Scientist: The target is a thioredoxin domain-containing protein, possibly a single domain of it, and the binder is a nanobody.

The target sequence: MKKLENYEQILNKIKEEEYFLLYVSMNNCSVCQVDMPKVEKIVNEQNFPAYHIEASEIPEAVGQLNLFSVPVVILFYEGKEIHRQAKIIDFEELNYRIEQISENK

The starting nanobody: EVQLVESGGGLVQPGGSLRLSCAASGFTISSNLMAWYRQAPGKGRELVAGITVKGKTSYADSVKGRFTISRDNAKNTLYLQMNSLRPEDTAVYYCAAIGLDEPSLDITVHWGQGTLVTVSS

Predicted complex (target, then binder):
């Protein structure tokens, strides 16, 4: 997943991409490190655009995206958040949601 | 115990300057994402400025070029230099430390009690 470095880049992806996944991690989050390759596998198999951020580097994102925990996956469709999971990611649900978006594009 | 204590607020004329301080205890500010927030009457808290562990700074568009966030690691103190103050800068200013509680996976925000800044015209 390509890393975004600031909040403006996140806003640009929300505006520019028809759909994408945002993965949110934080330094010292071992669960985030274990889960990131699992999310990567799903998005790569589905050819789904995906980006990641380090929340400790982007304080604006914590407030603006209502980030209360990590890891977080957020699905955006046509500039709107349509799905979110936090802490414990259900990868079957995530894969299903990504398939729904890909079929309804 | 984690504590953040703001100081330096007060009444200032438009165009004036103030320097806010935030003394931290119970943790090391250089190991945390540190930020200043403000809350105007009847509004939510908004991010004003942040400084990362690596020292990268960021600012709300409304304060860019006028405010400067900095830290003194030896004093464990966060600063906000506010120049060219405007009436719309009137708010309670809060120091914040943003971290991770790894066992719970919660993003934690420790807040100070706030210091009032009034820009009168």

What is the site like?

Colleague: It is mostly loops, with some helix. The target offers nonpolar side chains such as Met26, Pro59 and Val70, backbone for hydrogen bonding at Phe68 and Val70, and charges at Glu57 and Lys87. The nanobody, numbered sequentially, reaches it largely through its CDR3 loop. All structures and binding effects here come from computation, not measurement.

Scientist: Each trial builds on the best design so far. What comes of valine in place of Ser58 in CDR2, with phenylalanine in place of Leu100 in CDR3?

Colleague: The pair is predicted to be beneficial and is carried forward. Val58 rests against target Pro59, which serine only grazes. Phe100 keeps leucine's contacts with target Met26, Cys29 and Val70 and adds Asn28. Fuller packing probably helps, though neither edit can be credited alone.

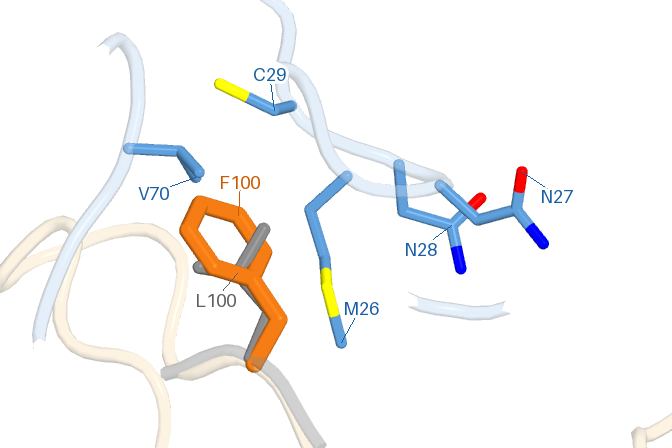
Phenylalanine (new, orange) in place of Leu100 (old, gray), with target Met26, Asn28, Cys29 and Val70 in blue. Only one of the repeated predictions is pictured each time, with dashes for its possible hydrogen bonds; the text goes by what most predictions agree on, which may be fewer bonds.

Scientist: What about tryptophan in place of Phe100?

Colleague: That is predicted to be strongly deleterious, so phenylalanine stays. Tryptophan meets the same target residues, but binder Glu102 loses its hydrogen bond to the backbone of target Ser30. The larger ring may displace the neighbouring stretch of loop.

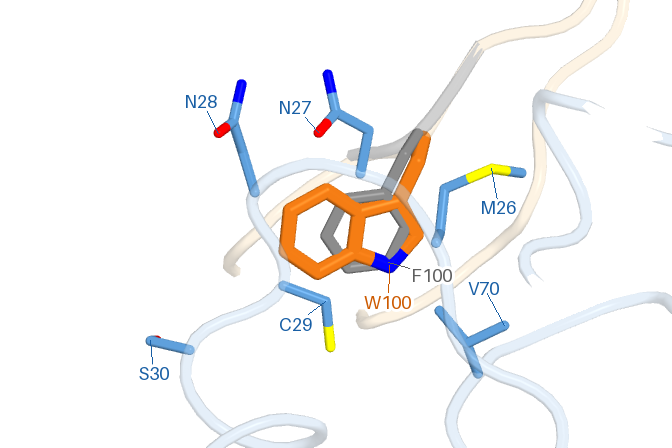
Tryptophan in place of Phe100, with target Met26, Cys29, Ser30 and Val70.

Scientist: And tyrosine in place of Glu102 with aspartate in place of Ser104, both in CDR3?

Colleague: Together they are predicted to be strongly deleterious and are dropped. Glu102 normally hydrogen-bonds to target Ser30, and the backbone of Ser104 to target Lys87. The variant cannot be placed reliably, so what becomes of those bonds is unknown.

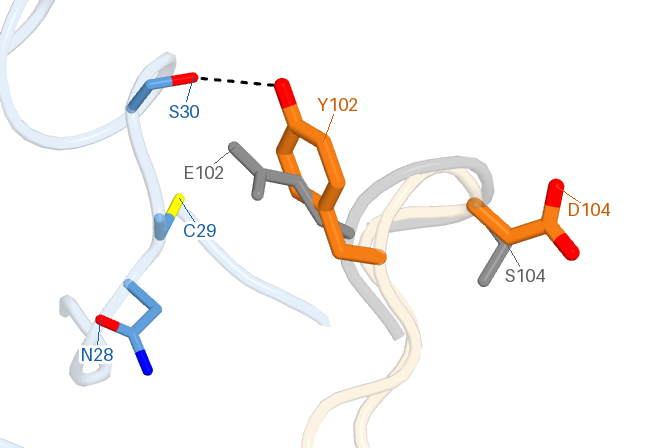
Tyrosine in place of Glu102 and aspartate in place of Ser104, with target Asn28, Cys29 and Ser30.

Scientist: Further along CDR3, how do leucine in place of Asp106 and methionine in place of Ile107 fare?

Colleague: The predicted effect is strongly deleterious. Methionine reaches target Met26, Ala55 and Val62 but leaves Val70. Leucine cannot keep aspartate's salt bridge to target Lys87, and binder Ser104 loses its bond to that lysine too. Leaving the charge without these partners may outweigh any new packing.

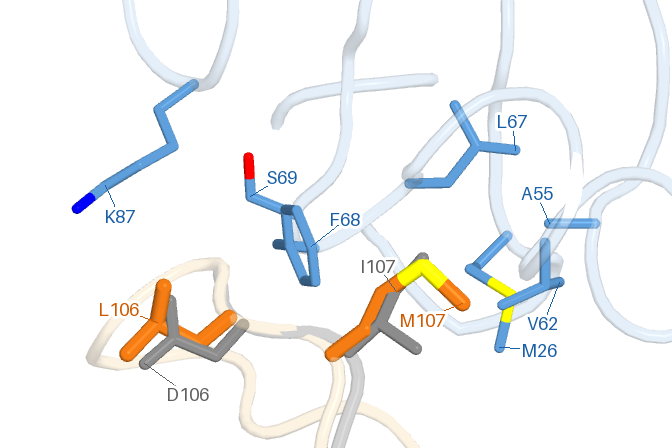
Methionine in place of Ile107 and leucine in place of Asp106, with target Met26, Val62, Phe68 and Lys87.

Scientist: Suppose we put threonine in place of Leu33 in CDR1, with histidine in place of Ile98 and proline in place of Phe100 in CDR3?

Colleague: That combination is predicted to be strongly deleterious. It replaces the leucine lying against target Ser56 and Pro59, an isoleucine at the fringe, and the ring covering target Met26. Lost nonpolar packing is a plausible cause, but there is no dependable structure to check.

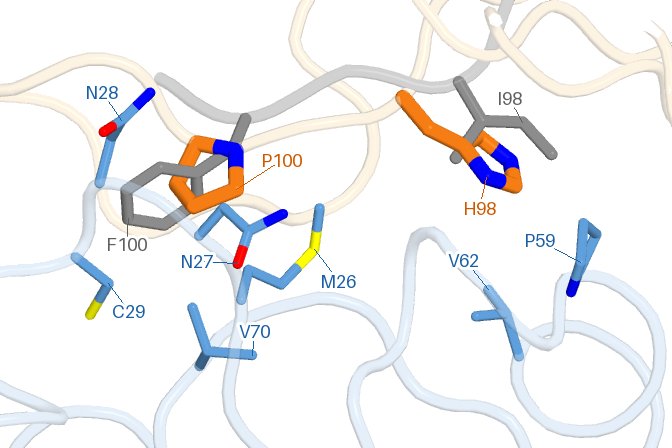
Proline in place of Phe100 and histidine in place of Ile98, with target Met26, Cys29, Pro59 and Val70.

Scientist: What does tyrosine in place of Ile107 do by itself?

Colleague: It is predicted to be strongly deleterious. Isoleucine nestles against target Leu67 through Val70 while its backbone bonds to that of Phe68. With tyrosine the binder's position is uncertain; the ring may be too bulky for that spot.

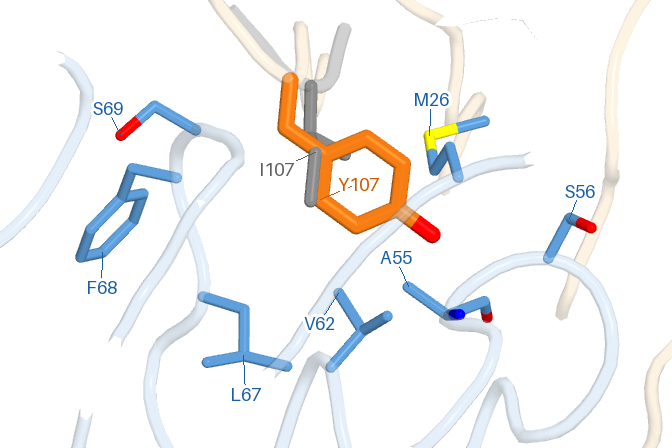
Tyrosine in place of Ile107, with target Met26, Leu67, Phe68 and Ser69.

Scientist: And tyrosine in place of Ile107 together with isoleucine in place of Val58 and tryptophan in place of Ser104?

Colleague: This too is predicted to be strongly deleterious. The binder shifts, and Tyr107 pairs with the backbone of target Val70 instead of Phe68. Neither Ile58 nor Trp104 finds a lasting partner. Binder framework residue Tyr37 gains target Pro59 and Gly63, but Thr52 leaves target Glu57, and Phe100 leaves target Asn28 and Cys29. The new contacts apparently do not compensate.

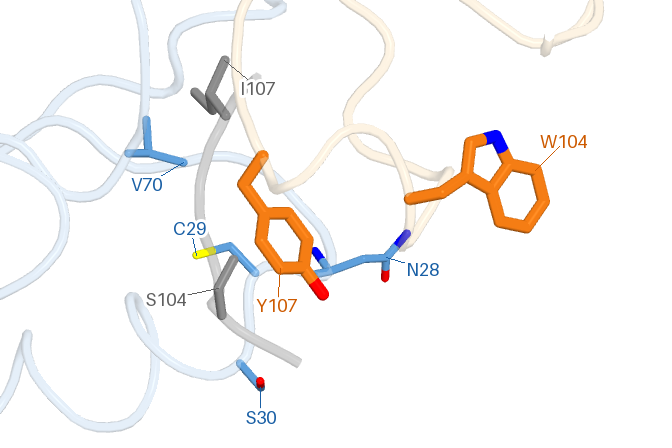
Tyrosine in place of Ile107 and tryptophan in place of Ser104, with the old binder overlaid on the new pose beside target Asn28, Cys29 and Val70.

Scientist: How about leucine in place of Phe100, glutamine in place of Glu102 and glutamate in place of Asp106?

Colleague: Those are predicted to be deleterious. Glu106 preserves the salt bridge to target Lys87, but Leu100 gives up target Asn28, and Gln102 bonds to that asparagine's backbone rather than to target Ser30. An uncharged amide may suit the serine's hydroxyl and backbone less well than a carboxylate does.

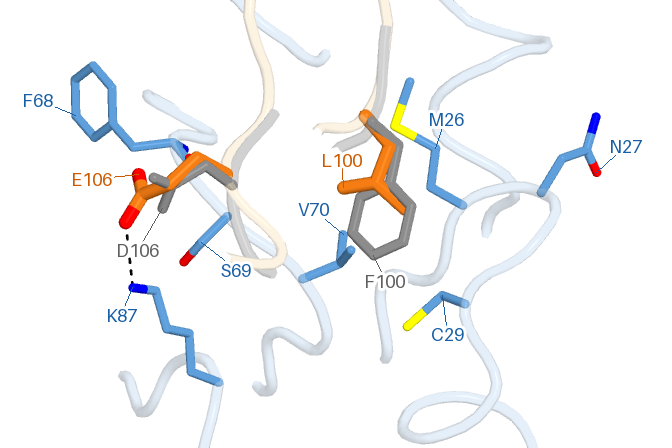
Leucine in place of Phe100 and glutamate in place of Asp106, with target Met26, Val70 and Lys87.

Scientist: What happens with tyrosine in place of Ile98?

Colleague: The edit is predicted to be deleterious. Where isoleucine only brushes the target, tyrosine presses against Pro59 and Val62 and bonds to the proline's backbone. Binder Lys56 also gains a salt bridge with target Glu5, while Ile107 loses target Val70. These mostly look like gains, so the contacts do not readily explain the outcome.

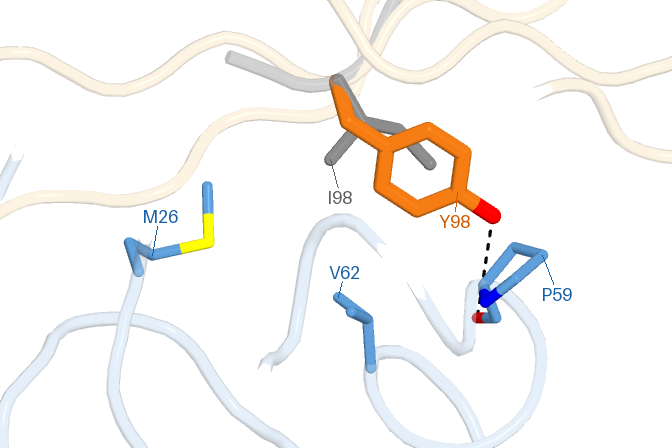
Tyrosine in place of Ile98, with target Met26, Pro59 and Val62.

Scientist: And next door, isoleucine in place of Gly99?

Colleague: It is predicted to be beneficial and joins Val58 and Phe100 in the best design so far. Glycine skims target Met26, and isoleucine makes no stable contact itself. Binder Ile98, however, settles onto target Pro59 and Val62, while Phe100 loses target Asn28 and Ile107 loses target Val70. Replacing a flexible glycine may steady the loop, an indirect effect that contacts cannot establish.

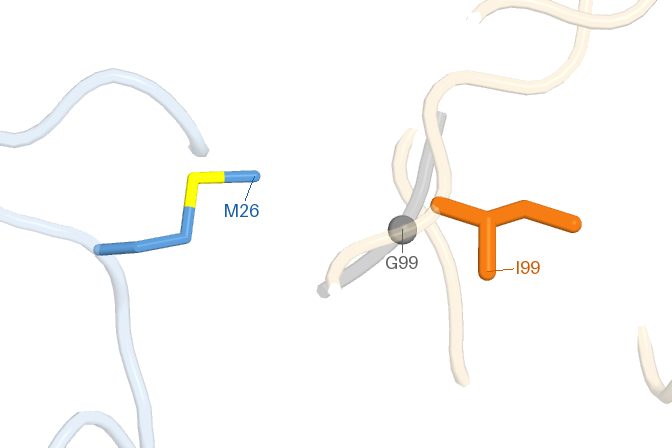
Isoleucine in place of Gly99, with target Met26.

Scientist: What of threonine in place of Val58, leucine in place of Phe100 and proline in place of Glu102?

Colleague: A strongly deleterious effect is predicted. Leu100 still lies against target Met26 and Val70, but Thr58 hardly reaches target Pro59. Pro102 makes none of glutamate's hydrogen bonds to target Ser30, and its ring may also constrain the loop unfavorably.

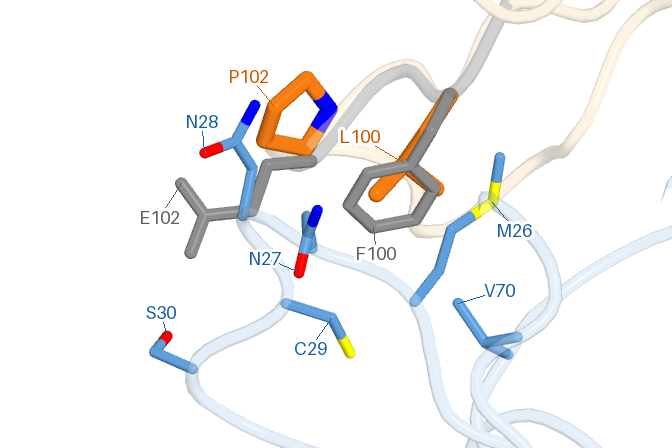
Leucine in place of Phe100 and proline in place of Glu102, with target Met26, Asn28, Ser30 and Val70.

Scientist: Take valine in place of Leu33, tyrosine in place of Glu102 and, also in CDR3, valine in place of Leu105. What follows?

Colleague: The set is predicted to be strongly deleterious. Val33 loses target Ser56, and Tyr102 trades bonding to target Ser30 for packing along Met26 through Asn28. Val105 leaves target Val31 and Lys87 for Met26, Cys29 and Val70, while binder Phe100 moves toward target Ala55 and Ser56. CDR3 seems to settle into a poorer arrangement.

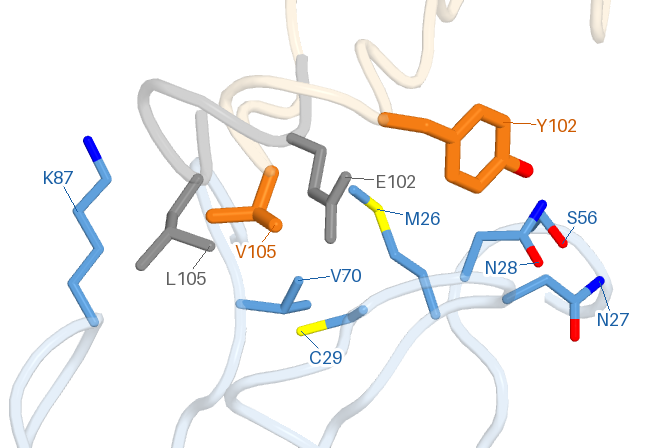
Valine in place of Leu105 and tyrosine in place of Glu102, with target Met26, Asn28, Cys29 and Val70.

Scientist: How do tyrosine in place of Val58, arginine in place of Glu102 and glutamine in place of Leu105 compare?

Colleague: They are predicted to be strongly deleterious. Tyr58 exchanges packing against target Pro59 for a hydrogen bond to Glu60. Arg102 reverses the charge and moves from target Ser30 to Asn28. Gln105 keeps leucine's contacts and adds bonds to the target backbone, so the other edits are likelier causes.

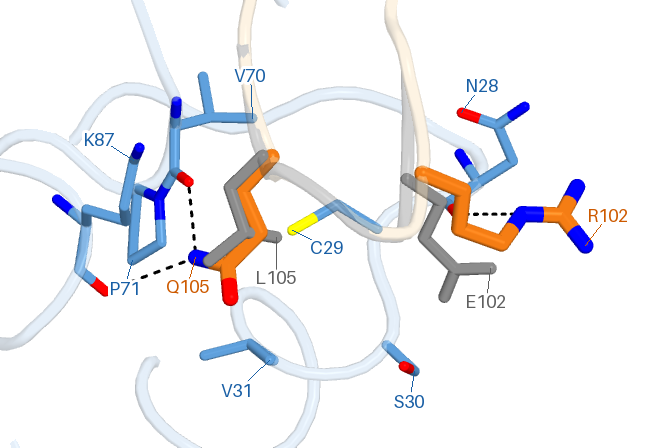
Glutamine in place of Leu105 and arginine in place of Glu102, with target Asn28, Ser30, Val70 and Lys87.

Scientist: Within CDR3, what about tyrosine in place of Leu105, histidine in place of Ile107 and aspartate in place of Val109?

Colleague: This trial is predicted to be strongly deleterious, with no trustworthy placement of the binder. Rings replace the aliphatic side chains lying against target Val31 and Leu67, and a charge replaces the valine near target Val62. Either shape or polarity could be responsible.

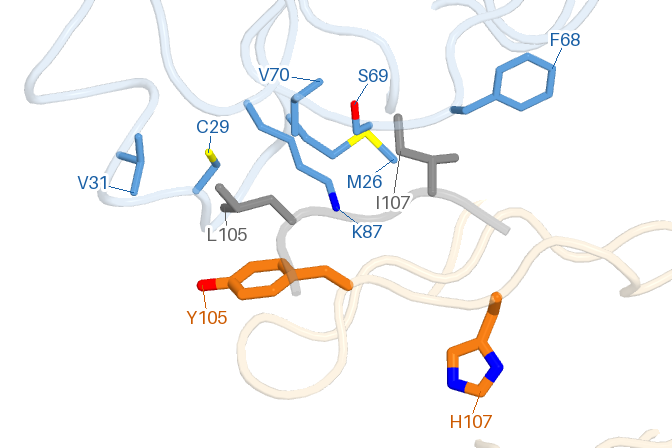
Histidine in place of Ile107 and tyrosine in place of Leu105, overlaid on the earlier design's pose, with target Val31, Phe68, Val70 and Lys87.

Scientist: And tyrosine in place of Phe100 with leucine in place of Ile107?

Colleague: Though conservative, the pair is predicted to be strongly deleterious. Both positions keep their contacts, adding target Asn28 and Val70 respectively, while binder Ile98 loses target Pro59. That hardly explains so large an effect.

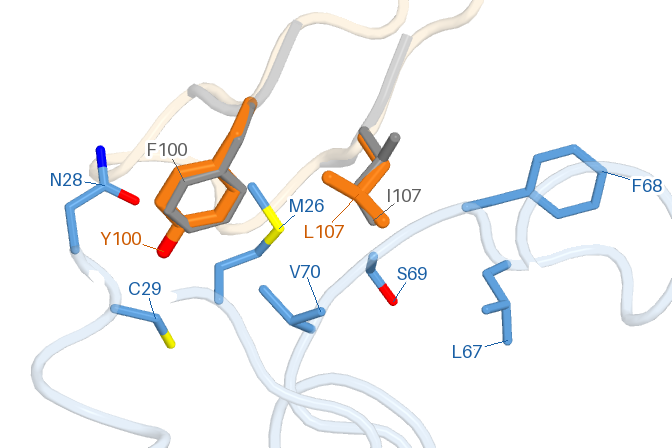
Leucine in place of Ile107 and tyrosine in place of Phe100, with target Met26, Asn28, Phe68 and Val70.

Scientist: What comes of proline in place of Val53 in CDR2, glutamine in place of Leu105 and threonine in place of Val109?

Colleague: These are predicted to be beneficial, and all are carried forward. Glutamine lies against target Val31 and Lys87 as leucine does, while its amide adds hydrogen bonds to the backbone of target Val70 and Lys87. Pro53 and Thr109 only graze the target. In CDR2, Thr52 gains target Pro59, Lys54 forms a salt bridge with target Glu57, and Lys56 bonds to the backbone of target Glu5. Binder Leu33 and Ile98 lose target Ser56 and Pro59 respectively. Proline may help position CDR2, but the credit belongs to the set.

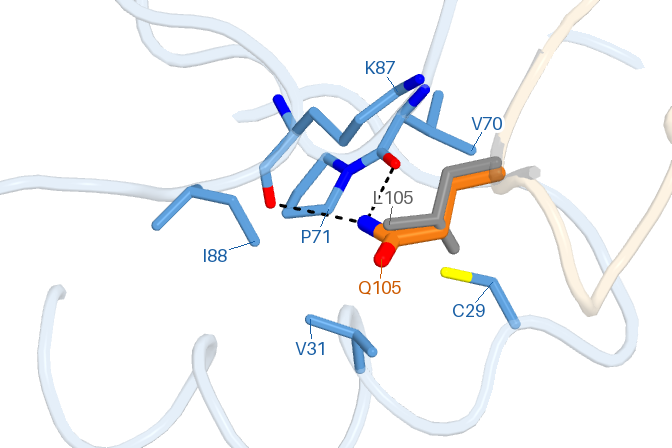
Glutamine in place of Leu105, with target Val31, Val70 and Lys87.

Scientist: How about aspartate in place of Gln105, tyrosine in place of Asp106 and tryptophan in place of Ile107?

Colleague: The prediction is strongly deleterious, and no reliable arrangement emerges. The edits remove the amide that bonds to the target backbone, the charge paired with target Lys87 and the isoleucine beside target Phe68. Any of these losses could matter.

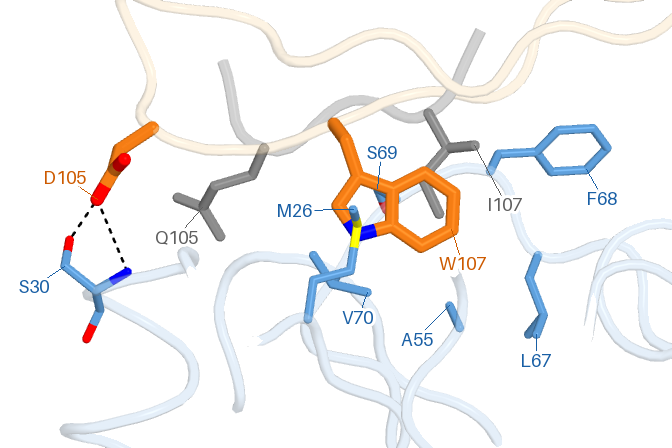
Tryptophan in place of Ile107 and aspartate in place of Gln105, with target Met26, Leu67, Phe68 and Val70.

Scientist: And threonine in place of Ile98 with tryptophan in place of Gln105?

Colleague: That pair is predicted to be deleterious. Both positions keep their packing, but tryptophan lacks glutamine's side-chain bonds. Binder Lys54 leaves target Glu57 and sits near the like charge of target Lys3, and Glu102 loses the backbone of target Ser30. New contacts from binder Thr52 and Pro53 apparently do not make up for this.

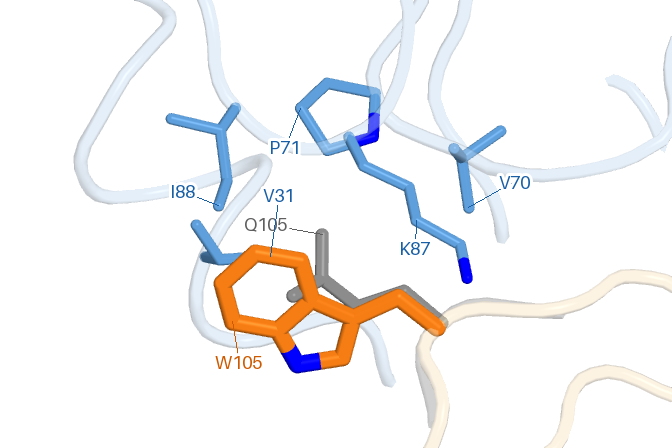
Tryptophan in place of Gln105, with target Val31, Val70 and Lys87.

Scientist: What about isoleucine in place of Pro53, serine in place of Val58 and leucine in place of Gln105?

Colleague: Together they are predicted to be deleterious. Ile53 just brushes target Asn27, Ser58 gives up packing against target Pro59 and Glu60, and leucine cannot make the amide's bonds. Binder Leu33 and Ile98 recover contacts, but the recent gains of Thr52, Lys54 and Lys56 disappear, which probably adds to the cost.

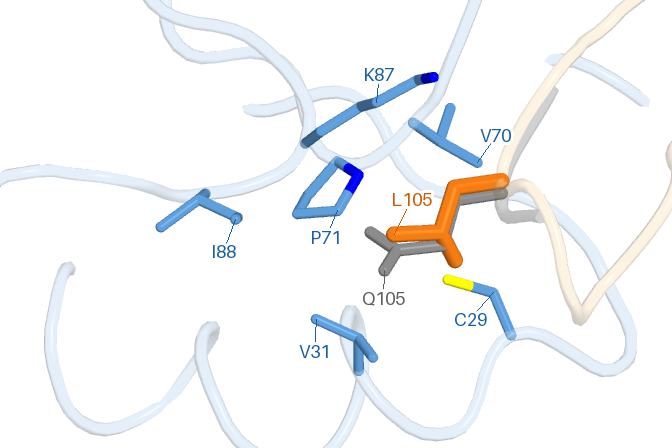
Leucine in place of Gln105, with target Val31, Val70 and Lys87.

Scientist: Which design is best overall?

Colleague: The one carrying Pro53, Val58, Ile99, Phe100, Gln105 and Thr109. Relative to the start, these edits together are predicted to be strongly beneficial, and the interface is modelled with confidence.

Its sequence: EVQLVESGGGLVQPGGSLRLSCAASGFTISSNLMAWYRQAPGKGRELVAGITPKGKTVYADSVKGRFTISRDNAKNTLYLQMNSLRPEDTAVYYCAAIIFDEPSQDITTHWGQGTLVTVSS

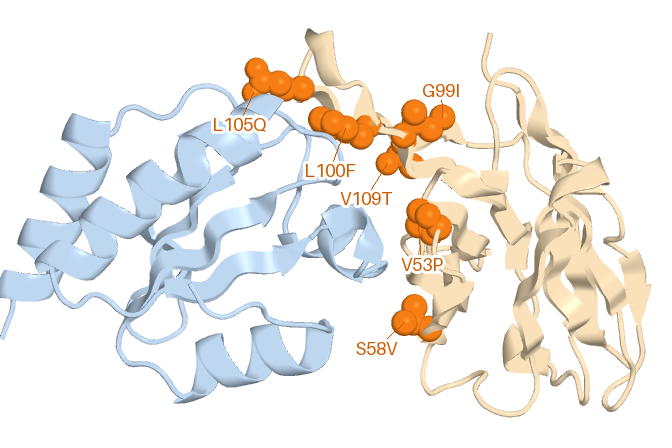
The final complex, with the target pale blue, the binder pale orange and side chains that differ from the start as orange spheres.

Scientist: So what does this target want from a binder?

Colleague: The predictions favor a CDR3 whose backbone at 105 and 107 pairs with target Val70 and Phe68. Around that they favor phenylalanine at 100 over target Met26, glutamate at 102 for target Ser30, glutamine at 105 for both packing and hydrogen bonding, an acid at 106 for target Lys87, and isoleucine at 107. Isoleucine is preferred to glycine at 99. In CDR2, they favor valine at 58 against target Pro59, and Lys54 within reach of target Glu57.

They disfavor tyrosine at 98 or 107 and tryptophan at 100, each tried alone. Every variant that replaces Glu102 or removes the charge at 106 is also predicted to be deleterious, though those edits always come with others. Extra bulk and extra contacts are not enough: the predictions favor side chains that fit while preserving the bonds to target Ser30 and Lys87.